# Reading a minibinder's interface with a cupin protein

The binder covers a patch of strands and loops on a cupin domain-containing protein from Streptomyces. This surface mixes nonpolar side chains, including tryptophans and prolines, with several positively charged arginines. Every structure and binding effect described here is a computational prediction, and none has been measured.

Target sequence: MSEQSAGQALKTVLHIEDAQVQEIGPGVVARRFQRTEHARSWLIEFAPGAEWPVVDHHPTEERYFVLDGEVIEGDERHGPGTYVVFAPGSSHRPRTETGARILGVTVRGR

Starting binder, a helical minibinder of 77 residues: NRYAVVDRELFEEVLDIAEEAARRSEFRDYYLDLIRRIRRVYERAGFEDVYVPFRAILFASDLLEDALEEAERRRRQ

The predicted pose of the binder on its target:
Amino acid sequence: MSEQSAGQALKTVLHIEDAQVQEIGPGVVARRFQRTEHARSWLIEFAPGAEWPVVDHHPTEERYFVLDGEVIEGDERHGPGTYVVFAPGSSHRPRTETGARILGVTVRGR
Amino acid sequence: NRYAVVDRELFEEVLDIAEEAARRSEFRDYYLDLIRRIRRVYERAGFEDVYVPFRAILFASDLLEDALEEAERRRRQ
């Protein structure tokens, strides 16, 4: 019989089908992987014309990668392959005209 | 959907728990101000108008997610 001690898994492999689905707002769906004490990871899907419902504030570092579509950040447009890093204290309200999918990670604070 | 706050009583309890937890957070001032703003919207506009923005805030905030988990645990007791 083999089993891992609680809280000591050195590697976890997950598939997007394991992610918890959460509707954030009109046309905005998040798929969340289980979080660790260090970080949480997520995939966000924007329908065409969708916008994050509020200004999003980042007390900790956040990063995302654009998988497809286009994310609009103020005057900037981010297409597939763009990697965005938000320092602690940053804020934004992302939107899209085309639809978009972004894969991201948020550092956890204490 | 564990991150859906579907009723007024749960919403209010989550905010109470989150406020208590915020006093111990390294981001105390940020969270206390955030909770105050959420309560102001709720008092003026009611639950239906705060619900969608609250889901986005809940998603983005470990402190509020922890508060929701605690509130749900209390309801099972």
């Amino acid at each position: 019989m083999s089993e891992q001690s609680a809280g000591q898994a050195l590697k976890t492999v997950l598939h997007i089908e394991d992610a918890q689905v959460q509707e954030i707002g009109p046309g905005v769906v998040a798929r969340r992987f289980q979080r660790t004490e260090h970080a949480r990871s997520w995939l966000i899907e924007f329908a065409p014309g969708a916008e994050w419902p509020v200004v999003d504030h980042h007390p900790t570092e956040e990063r995302y990668f654009v998988l497809d579509g286009e994310v609009i950040e103020g005057d900037e447009r981010h297409g597939p392959g763009t990697y965005v890093v938000f320092a602690p204290g940053s804020s934004h309200r992302p939107r899209t005209e085309t639809g978009a999918r972004i894969l991201g990670v948020t550092v956890r604070g204490r | 959907n564990r991150y859906a706050v579907v009723d007024r009583e749960l919403f209010e309890e989550v905010l109470d728990i989150a406020e208590e937890a915020a006093r111990r957070s390294e981001f105390r001032d940020y969270y206390l101000d955030l909770i105050r703003r959420i309560r102001r919207v709720y008092e003026r506009a009611g639950f239906e108008d705060v619900y969608v923005p609250f889901r986005a805030i809940l998603f983005a905030s470990d402190l509020l997610e922890d508060a929701l988990e605690e509130a749900e645990r209390r309801r099972r007791q």

Each step changes the parent, meaning the best design so far, and is judged against it. Changes are always made in the binder.

## Step 1: Position 2

If we change arginine 2 to aspartate, do we lose affinity?

Prediction: No, affinity is kept about level.

Arg2, in the binder's opening loop, rests against the target's Gln20, whereas Asp2 only grazes the target's Val21. Backbone hydrogen bonds form elsewhere while a salt bridge and a packing contact disappear, perhaps cancelling out. The starting design remains the parent.

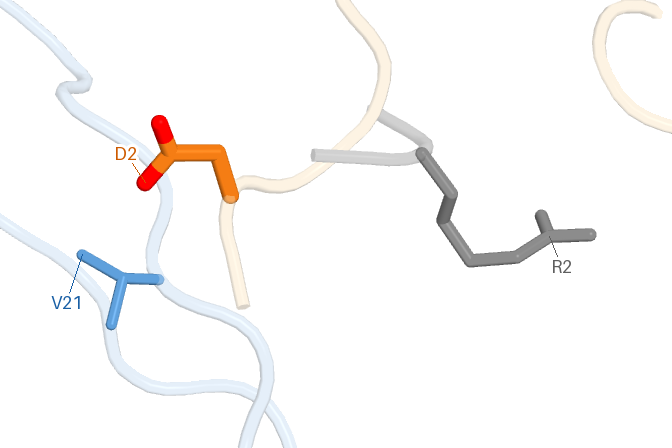
Arginine 2 to aspartate near the target's Val21, with the old binder overlaid on the new pose; close-ups show old side chains gray, new ones orange and target residues blue. The close-ups each come from a single predicted structure, whose polar contacts are dashed; the text counts only contacts that most of the models share.

## Step 2: Positions 55 and 66

Is binding worse or better with arginine 55 to tryptophan and aspartate 66 to arginine?

Prediction: Much worse.

In the parent, Arg55 on helix 3 forms a salt bridge with the target's Glu23, and Asp66 on helix 4 pairs with its Arg35 and Arg108. The variant cannot be placed reliably. Charge repulsion at 66 is a plausible cause, though the tryptophan also removes a charge pair. Neither change is kept.

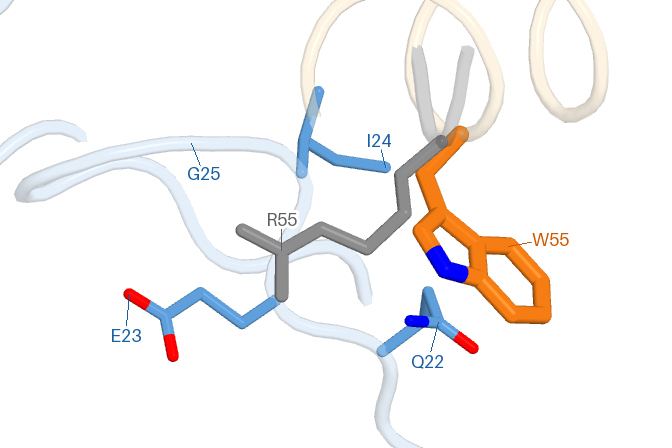
Arginine 55 to tryptophan, with target residues Gln22 through Gly25.

## Step 3: Positions 27, 59 and 60

Are phenylalanine 27 to tyrosine, phenylalanine 59 to histidine and alanine 60 to phenylalanine together positive, negative or null for affinity?

Prediction: Strongly negative, most likely.

Phe59 on helix 3 nestles among the target's Gln22, Ile24, Ala30, Arg32, Trp42, Ile44 and Trp52. Ala60 makes a backbone hydrogen bond to the target's Arg40, and loop residue Phe27 covers its Pro59 and Thr60. No dependable pose emerges. Polar histidine may suit the largely greasy pocket poorly, or Phe60 may crowd its rim. The parent stands.

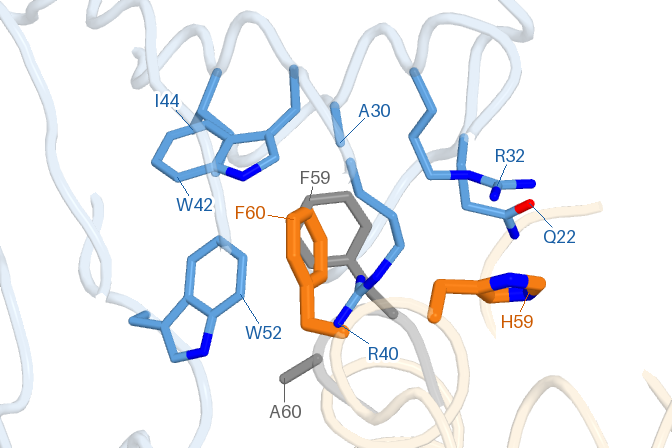
Phenylalanine 59 to histidine and alanine 60 to phenylalanine, near the target's Arg40, Trp42, Ile44 and Trp52.

## Step 4: Positions 26, 66 and 69

After glutamate 26 to valine, aspartate 66 to phenylalanine and glutamate 69 to serine, does the binder attach better?

Prediction: No, it attaches far less well.

Loop residue Glu26 hydrogen-bonds to the backbone of the target's Arg110, while Asp66 and Glu69 on helix 4 both pair with its Arg35. The new binding arrangement is uncertain, but removing these acids probably weakens attraction to the arginine-rich surface. All are retained in the parent.

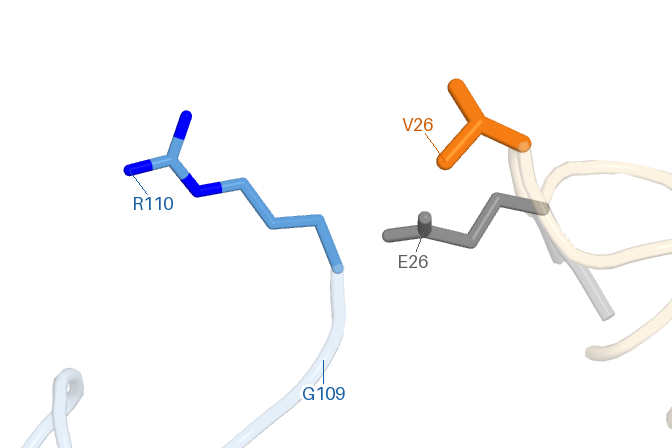
Glutamate 26 to valine, beside the target's Gly109 and Arg110.

## Step 5: Positions 3 and 65

If we change tyrosine 3 to arginine and glutamate 65 to arginine, do we lose affinity?

Prediction: Yes, affinity falls.

Tyr3 lies against the target's Gln22 and Arg32, hydrogen-bonding to the latter. Glu65 on helix 4 forms salt bridges with the target's Arg32 and Arg35. The variant has no trustworthy pose, possibly because both changes put positive charge beside Arg32. The parent stays.

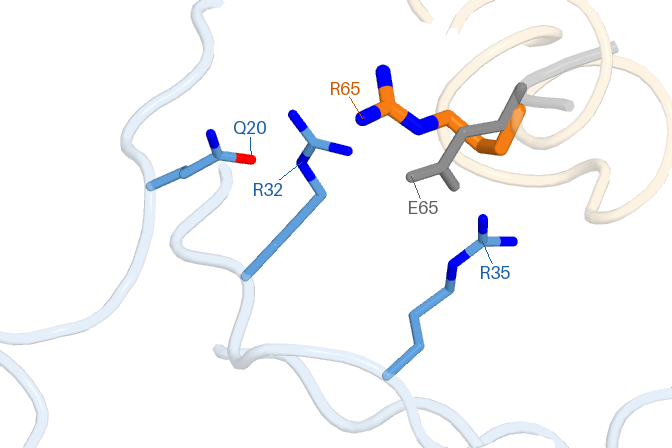
Glutamate 65 to arginine, with the target's Gln20, Arg32 and Arg35.

## Step 6: Positions 55 and 56

Is binding worse or better with arginine 55 to proline and alanine 56 to isoleucine?

Prediction: Worse.

Ala56 on helix 3 sits against the target's Trp52 and Pro53, where a branched side chain may not fit. Proline also gives up Arg55's charge pairing with the target's Glu23. With the pose unresolved, the two effects cannot be separated, and the pair is dropped.

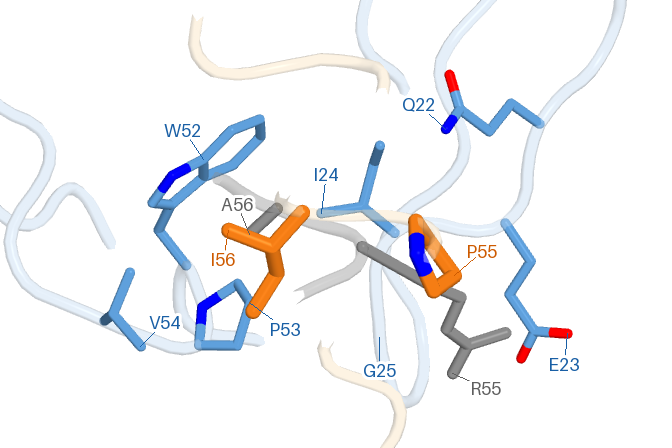
Arginine 55 to proline and alanine 56 to isoleucine, near the target's Glu23, Ile24, Trp52 and Pro53.

## Step 7: Positions 1 and 56

Rate asparagine 1 to glutamate with alanine 56 to leucine as positive, negative or null for affinity.

Prediction: Strongly negative, most likely.

Asn1 merely brushes the target's Val21, Gln22 and Glu23, though an acid here might repel Glu23. Again a larger residue replaces Ala56, and again no reliable pose results. This suggests little room against the target's Trp52 and Pro53, although neither step isolates position 56. The parent is unchanged.

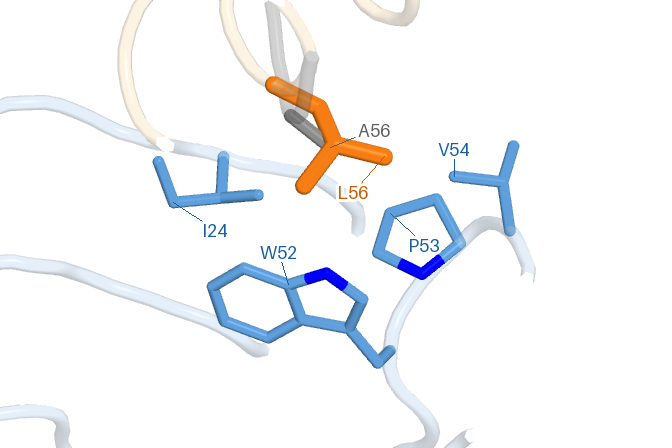
Alanine 56 to leucine, with the target's Ile24, Trp52, Pro53 and Val54.

## Step 8: Positions 52, 53 and 60

After valine 52 to lysine, proline 53 to phenylalanine and alanine 60 to serine, does the binder attach better?

Prediction: Yes, it attaches better.

All three sit on helix 3. Lys52 largely gives up valine's contact with the target's Pro53, while Phe53 packs against the target's Val54, as proline did. Ser60 keeps the backbone bond to the target's Arg40 and adds a hydrogen bond to its Asp56, as suits a small hydroxyl-bearing residue. Elsewhere, binder Phe27 reaches the target's Gly109 and Arg55 meets its Ile24. No single change can claim the gain, and all three enter the new parent.

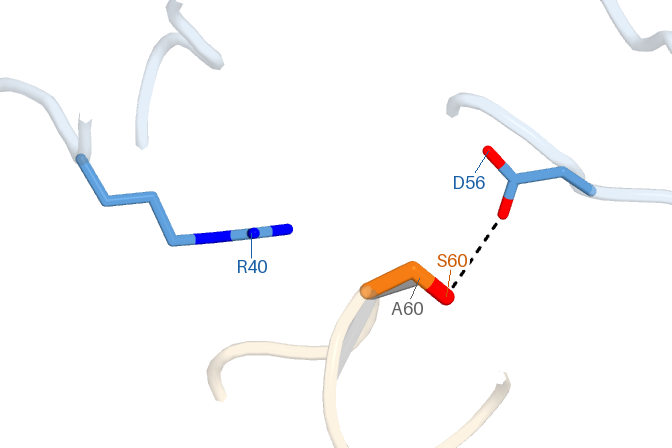
Alanine 60 to serine, with the target's Arg40 and Asp56.

## Step 9: Position 55

If we change arginine 55 to proline on its own, do we lose affinity?

Prediction: No, we gain it.

In this parent, Arg55 makes a backbone hydrogen bond to the target's Gln22 and packs against its Ile24. Proline preserves both, and binder Ser25 gains a hydrogen bond to the target's Arg110 backbone. Proline's rigidity may steady this early part of helix 3. The result casts more suspicion on Ile56 in step 6, although that parent differed. Pro55 is carried forward.

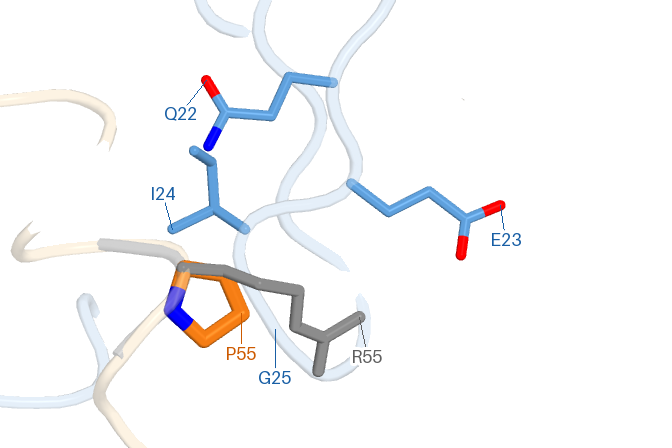
Arginine 55 to proline, beside the target's Gln22, Glu23 and Ile24.

## Step 10: Positions 27 and 69

Is binding worse or better with phenylalanine 27 to asparagine and glutamate 69 to leucine?

Prediction: Worse.

Phe27 spreads across the target's Pro59, Thr60 and Gly109, but the smaller, polar asparagine hardly reaches Pro59. Leu69 stays near the target's Arg35 yet cannot form glutamate's salt bridge. Either loss could explain the decline, and neither change is adopted.

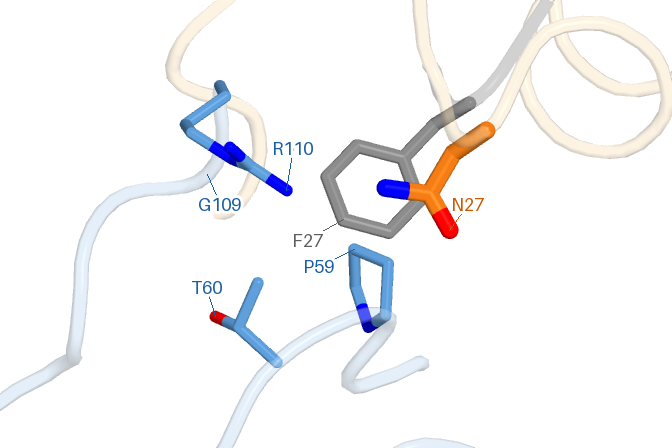
Phenylalanine 27 to asparagine, with the target's Pro59, Thr60, Gly109 and Arg110.

## Step 11: Positions 59 and 66

Rate phenylalanine 59 to tyrosine with aspartate 66 to phenylalanine as positive, negative or null for affinity.

Prediction: Strongly negative, most likely.

Tyrosine brings a hydroxyl to the pocket lined by the target's Ile24, Trp42, Ile44 and Trp52, where it may lack room or a partner. Phe66 cannot replace aspartate's salt bridge to the target's Arg35. The complex is too uncertain to tell which matters more, and the parent stands.

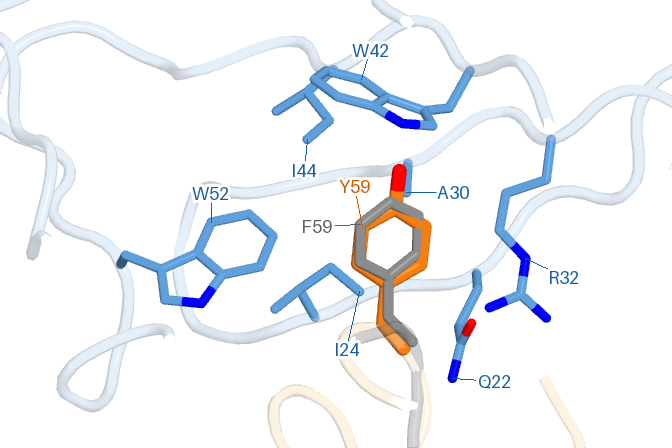
Phenylalanine 59 to tyrosine, among the target's Ile24, Trp42, Ile44 and Trp52.

## Step 12: Positions 27, 30 and 66

After phenylalanine 27 to valine, tyrosine 30 to phenylalanine and aspartate 66 to leucine, does the binder attach better?

Prediction: No, it attaches far less well.

On helix 2, Phe30 keeps tyrosine's packing against the target's His57 and Pro59. Val27, however, loses most of phenylalanine's reach, and Leu66 loses the salt bridge to the target's Arg35. Binder Asp62 also parts from the target's Arg40. Positions 27 and 66 are thus the likelier causes. The set is discarded.

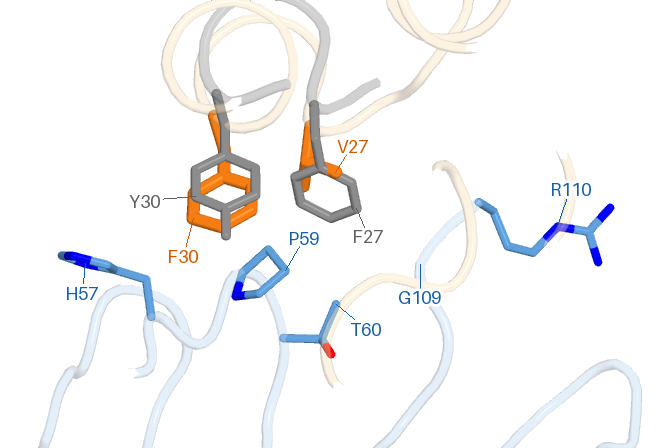
Phenylalanine 27 to valine and tyrosine 30 to phenylalanine, near the target's His57, Pro59 and Thr60.

## Step 13: Positions 2 and 14

If we change arginine 2 to methionine and valine 14 to isoleucine, do we lose affinity?

Prediction: No, we gain it.

Arg2 only skims the target's Val21 in this parent, whereas nonpolar Met2 settles against it. Binder Asn1 and Tyr3 gain backbone hydrogen bonds to Val21, though Phe59 loses touch with the target's Gln22. Position 14 on helix 1 makes no lasting target contact with either residue. A better-seated opening loop is a plausible explanation, but Ile14 could help indirectly. Both join the parent.

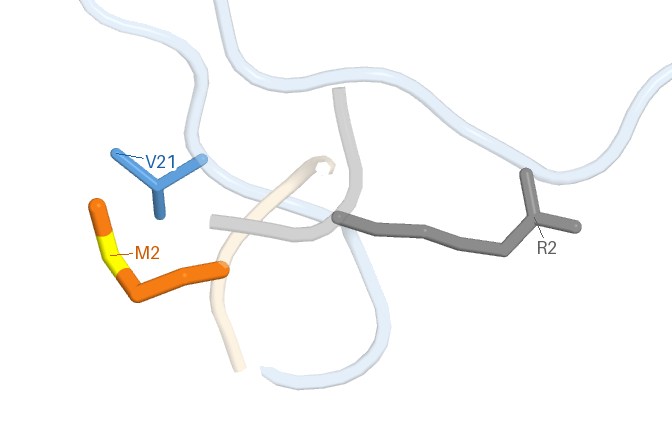
Arginine 2 to methionine beside the target's Val21, with the old binder overlaid on the new pose.

## Step 14: Position 30

Is binding worse or better with tyrosine 30 to threonine?

Prediction: Much worse.

Tyr30 packs against the target's His57 and Pro59. Thr30 leaves His57, hydrogen-bonds to the Pro59 backbone and touches the target's Pro88 and Gly89. Binder Phe27 and Tyr31 also find new contacts, while the opening loop loses contacts with the target's Gln20 and Val21. Without the ring, the binder seems to shift into a poorer position despite its new contacts. Tyr30 stays.

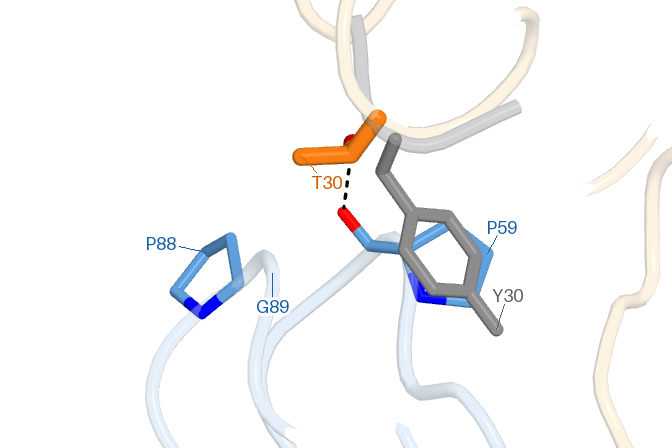
Tyrosine 30 to threonine near the target's Pro59, Pro88 and Gly89, with the old binder overlaid on the new pose.

## Step 15: Position 3

Rate tyrosine 3 to threonine as positive, negative or null for affinity.

Prediction: Negative, most likely.

Tyr3 lies across the target's Gln20, Gln22 and Arg32, and its backbone bonds to the target's Val21. Thr3 holds none of these contacts. The ring probably anchors the loop against these long polar side chains in a way threonine cannot. The parent keeps Tyr3.

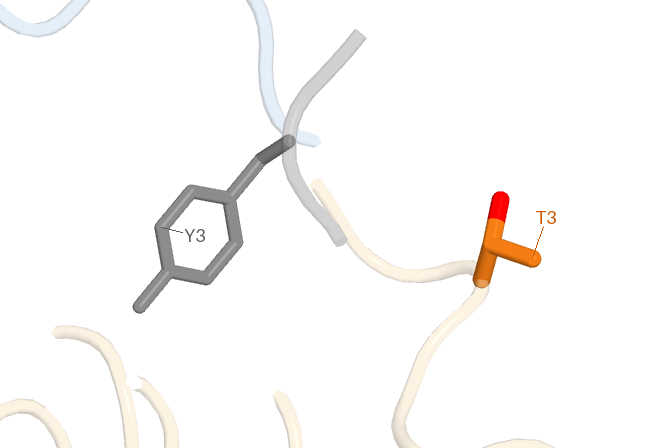
Tyrosine 3 to threonine, with the old binder overlaid on the new pose and no target residue near enough to draw.

## Step 16: Positions 55, 65 and 69

After proline 55 to arginine, glutamate 65 to tryptophan and glutamate 69 to tyrosine, does the binder attach better?

Prediction: No, it attaches less well.

Arg55 forms a salt bridge with the target's Glu23 but lacks proline's packing on its Ile24. Trp65 leans on the target's Gln22 and Arg32, and Tyr69 only brushes its Gln20 and Arg35. The glutamates' salt bridges are gone, and the rings apparently do not compensate. Undoing step 9 may also contribute. None of this is kept.

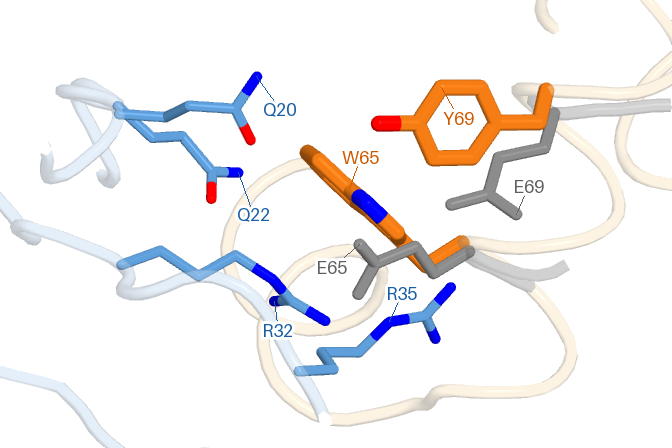
Glutamate 65 to tryptophan and glutamate 69 to tyrosine, with the target's Gln20, Gln22, Arg32 and Arg35.

## Step 17: Positions 26 and 65

If we change glutamate 26 to glutamine and glutamate 65 to tyrosine, do we lose affinity?

Prediction: Yes, affinity falls.

Gln26 still packs against the target's Arg110, now hydrogen-bonding backbone to backbone. Tyr65 bonds to the target's Gln20 and packs on its Arg32 and Arg35, but forfeits the salt bridges to both. Lost negative charge, at either position, is a reasonable explanation. The parent stands.

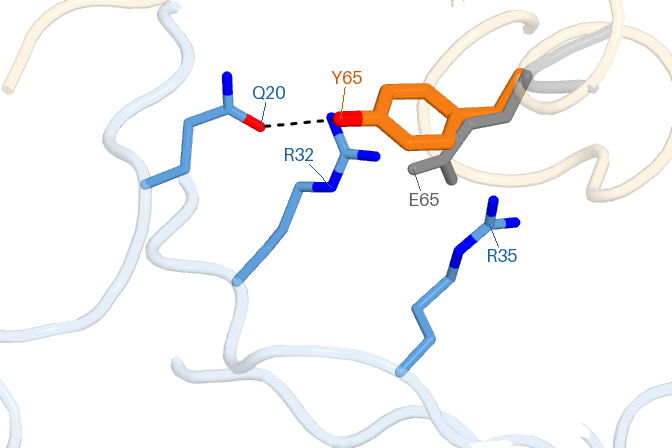
Glutamate 65 to tyrosine, with the target's Gln20, Arg32 and Arg35.

## What this target wants from a binder

The best design comes from step 13 and carries Met2, Ile14, Lys52, Phe53, Pro55 and Ser60. It is predicted to bind far better than the starting design, with a confidently modelled interface.

Final binder: NMYAVVDRELFEEILDIAEEAARRSEFRDYYLDLIRRIRRVYERAGFEDVYKFFPAILFSSDLLEDALEEAERRRRQ

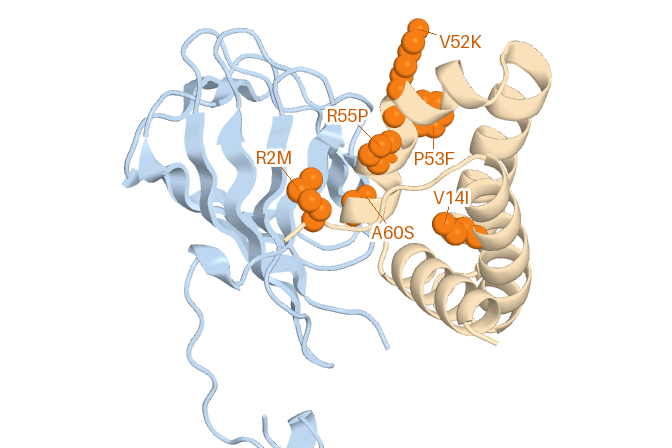
The whole final complex, with the target pale blue, the binder pale orange and side chains that differ from the start as orange spheres.

On helix 3, the predictions favor Phe59 in the pocket around the target's Trp42, Ile44 and Trp52, flanked by small Ala56 and Ser60, with rigid Pro55 against the target's Ile24. On helix 4, they favor acids at 62, 65, 66 and 69 facing the target's Arg32, Arg35, Arg40 and Arg108, though Asp62 is never varied.

At the edges, they favor aromatic rings at 27 and 30 over the target's Pro59, and Glu26 by its Arg110. In the opening loop, they favor nonpolar Met2 on the target's Val21 and aromatic Tyr3 along its Gln20, Gln22 and Arg32.

The clearest predicted losses from single changes come from shrinking Tyr3 or Tyr30 to threonine. Combined changes also argue against a smaller residue at 27, bulk at 56 or 60, a polar ring at 59, and neutral or positive replacements for the acids on helix 4.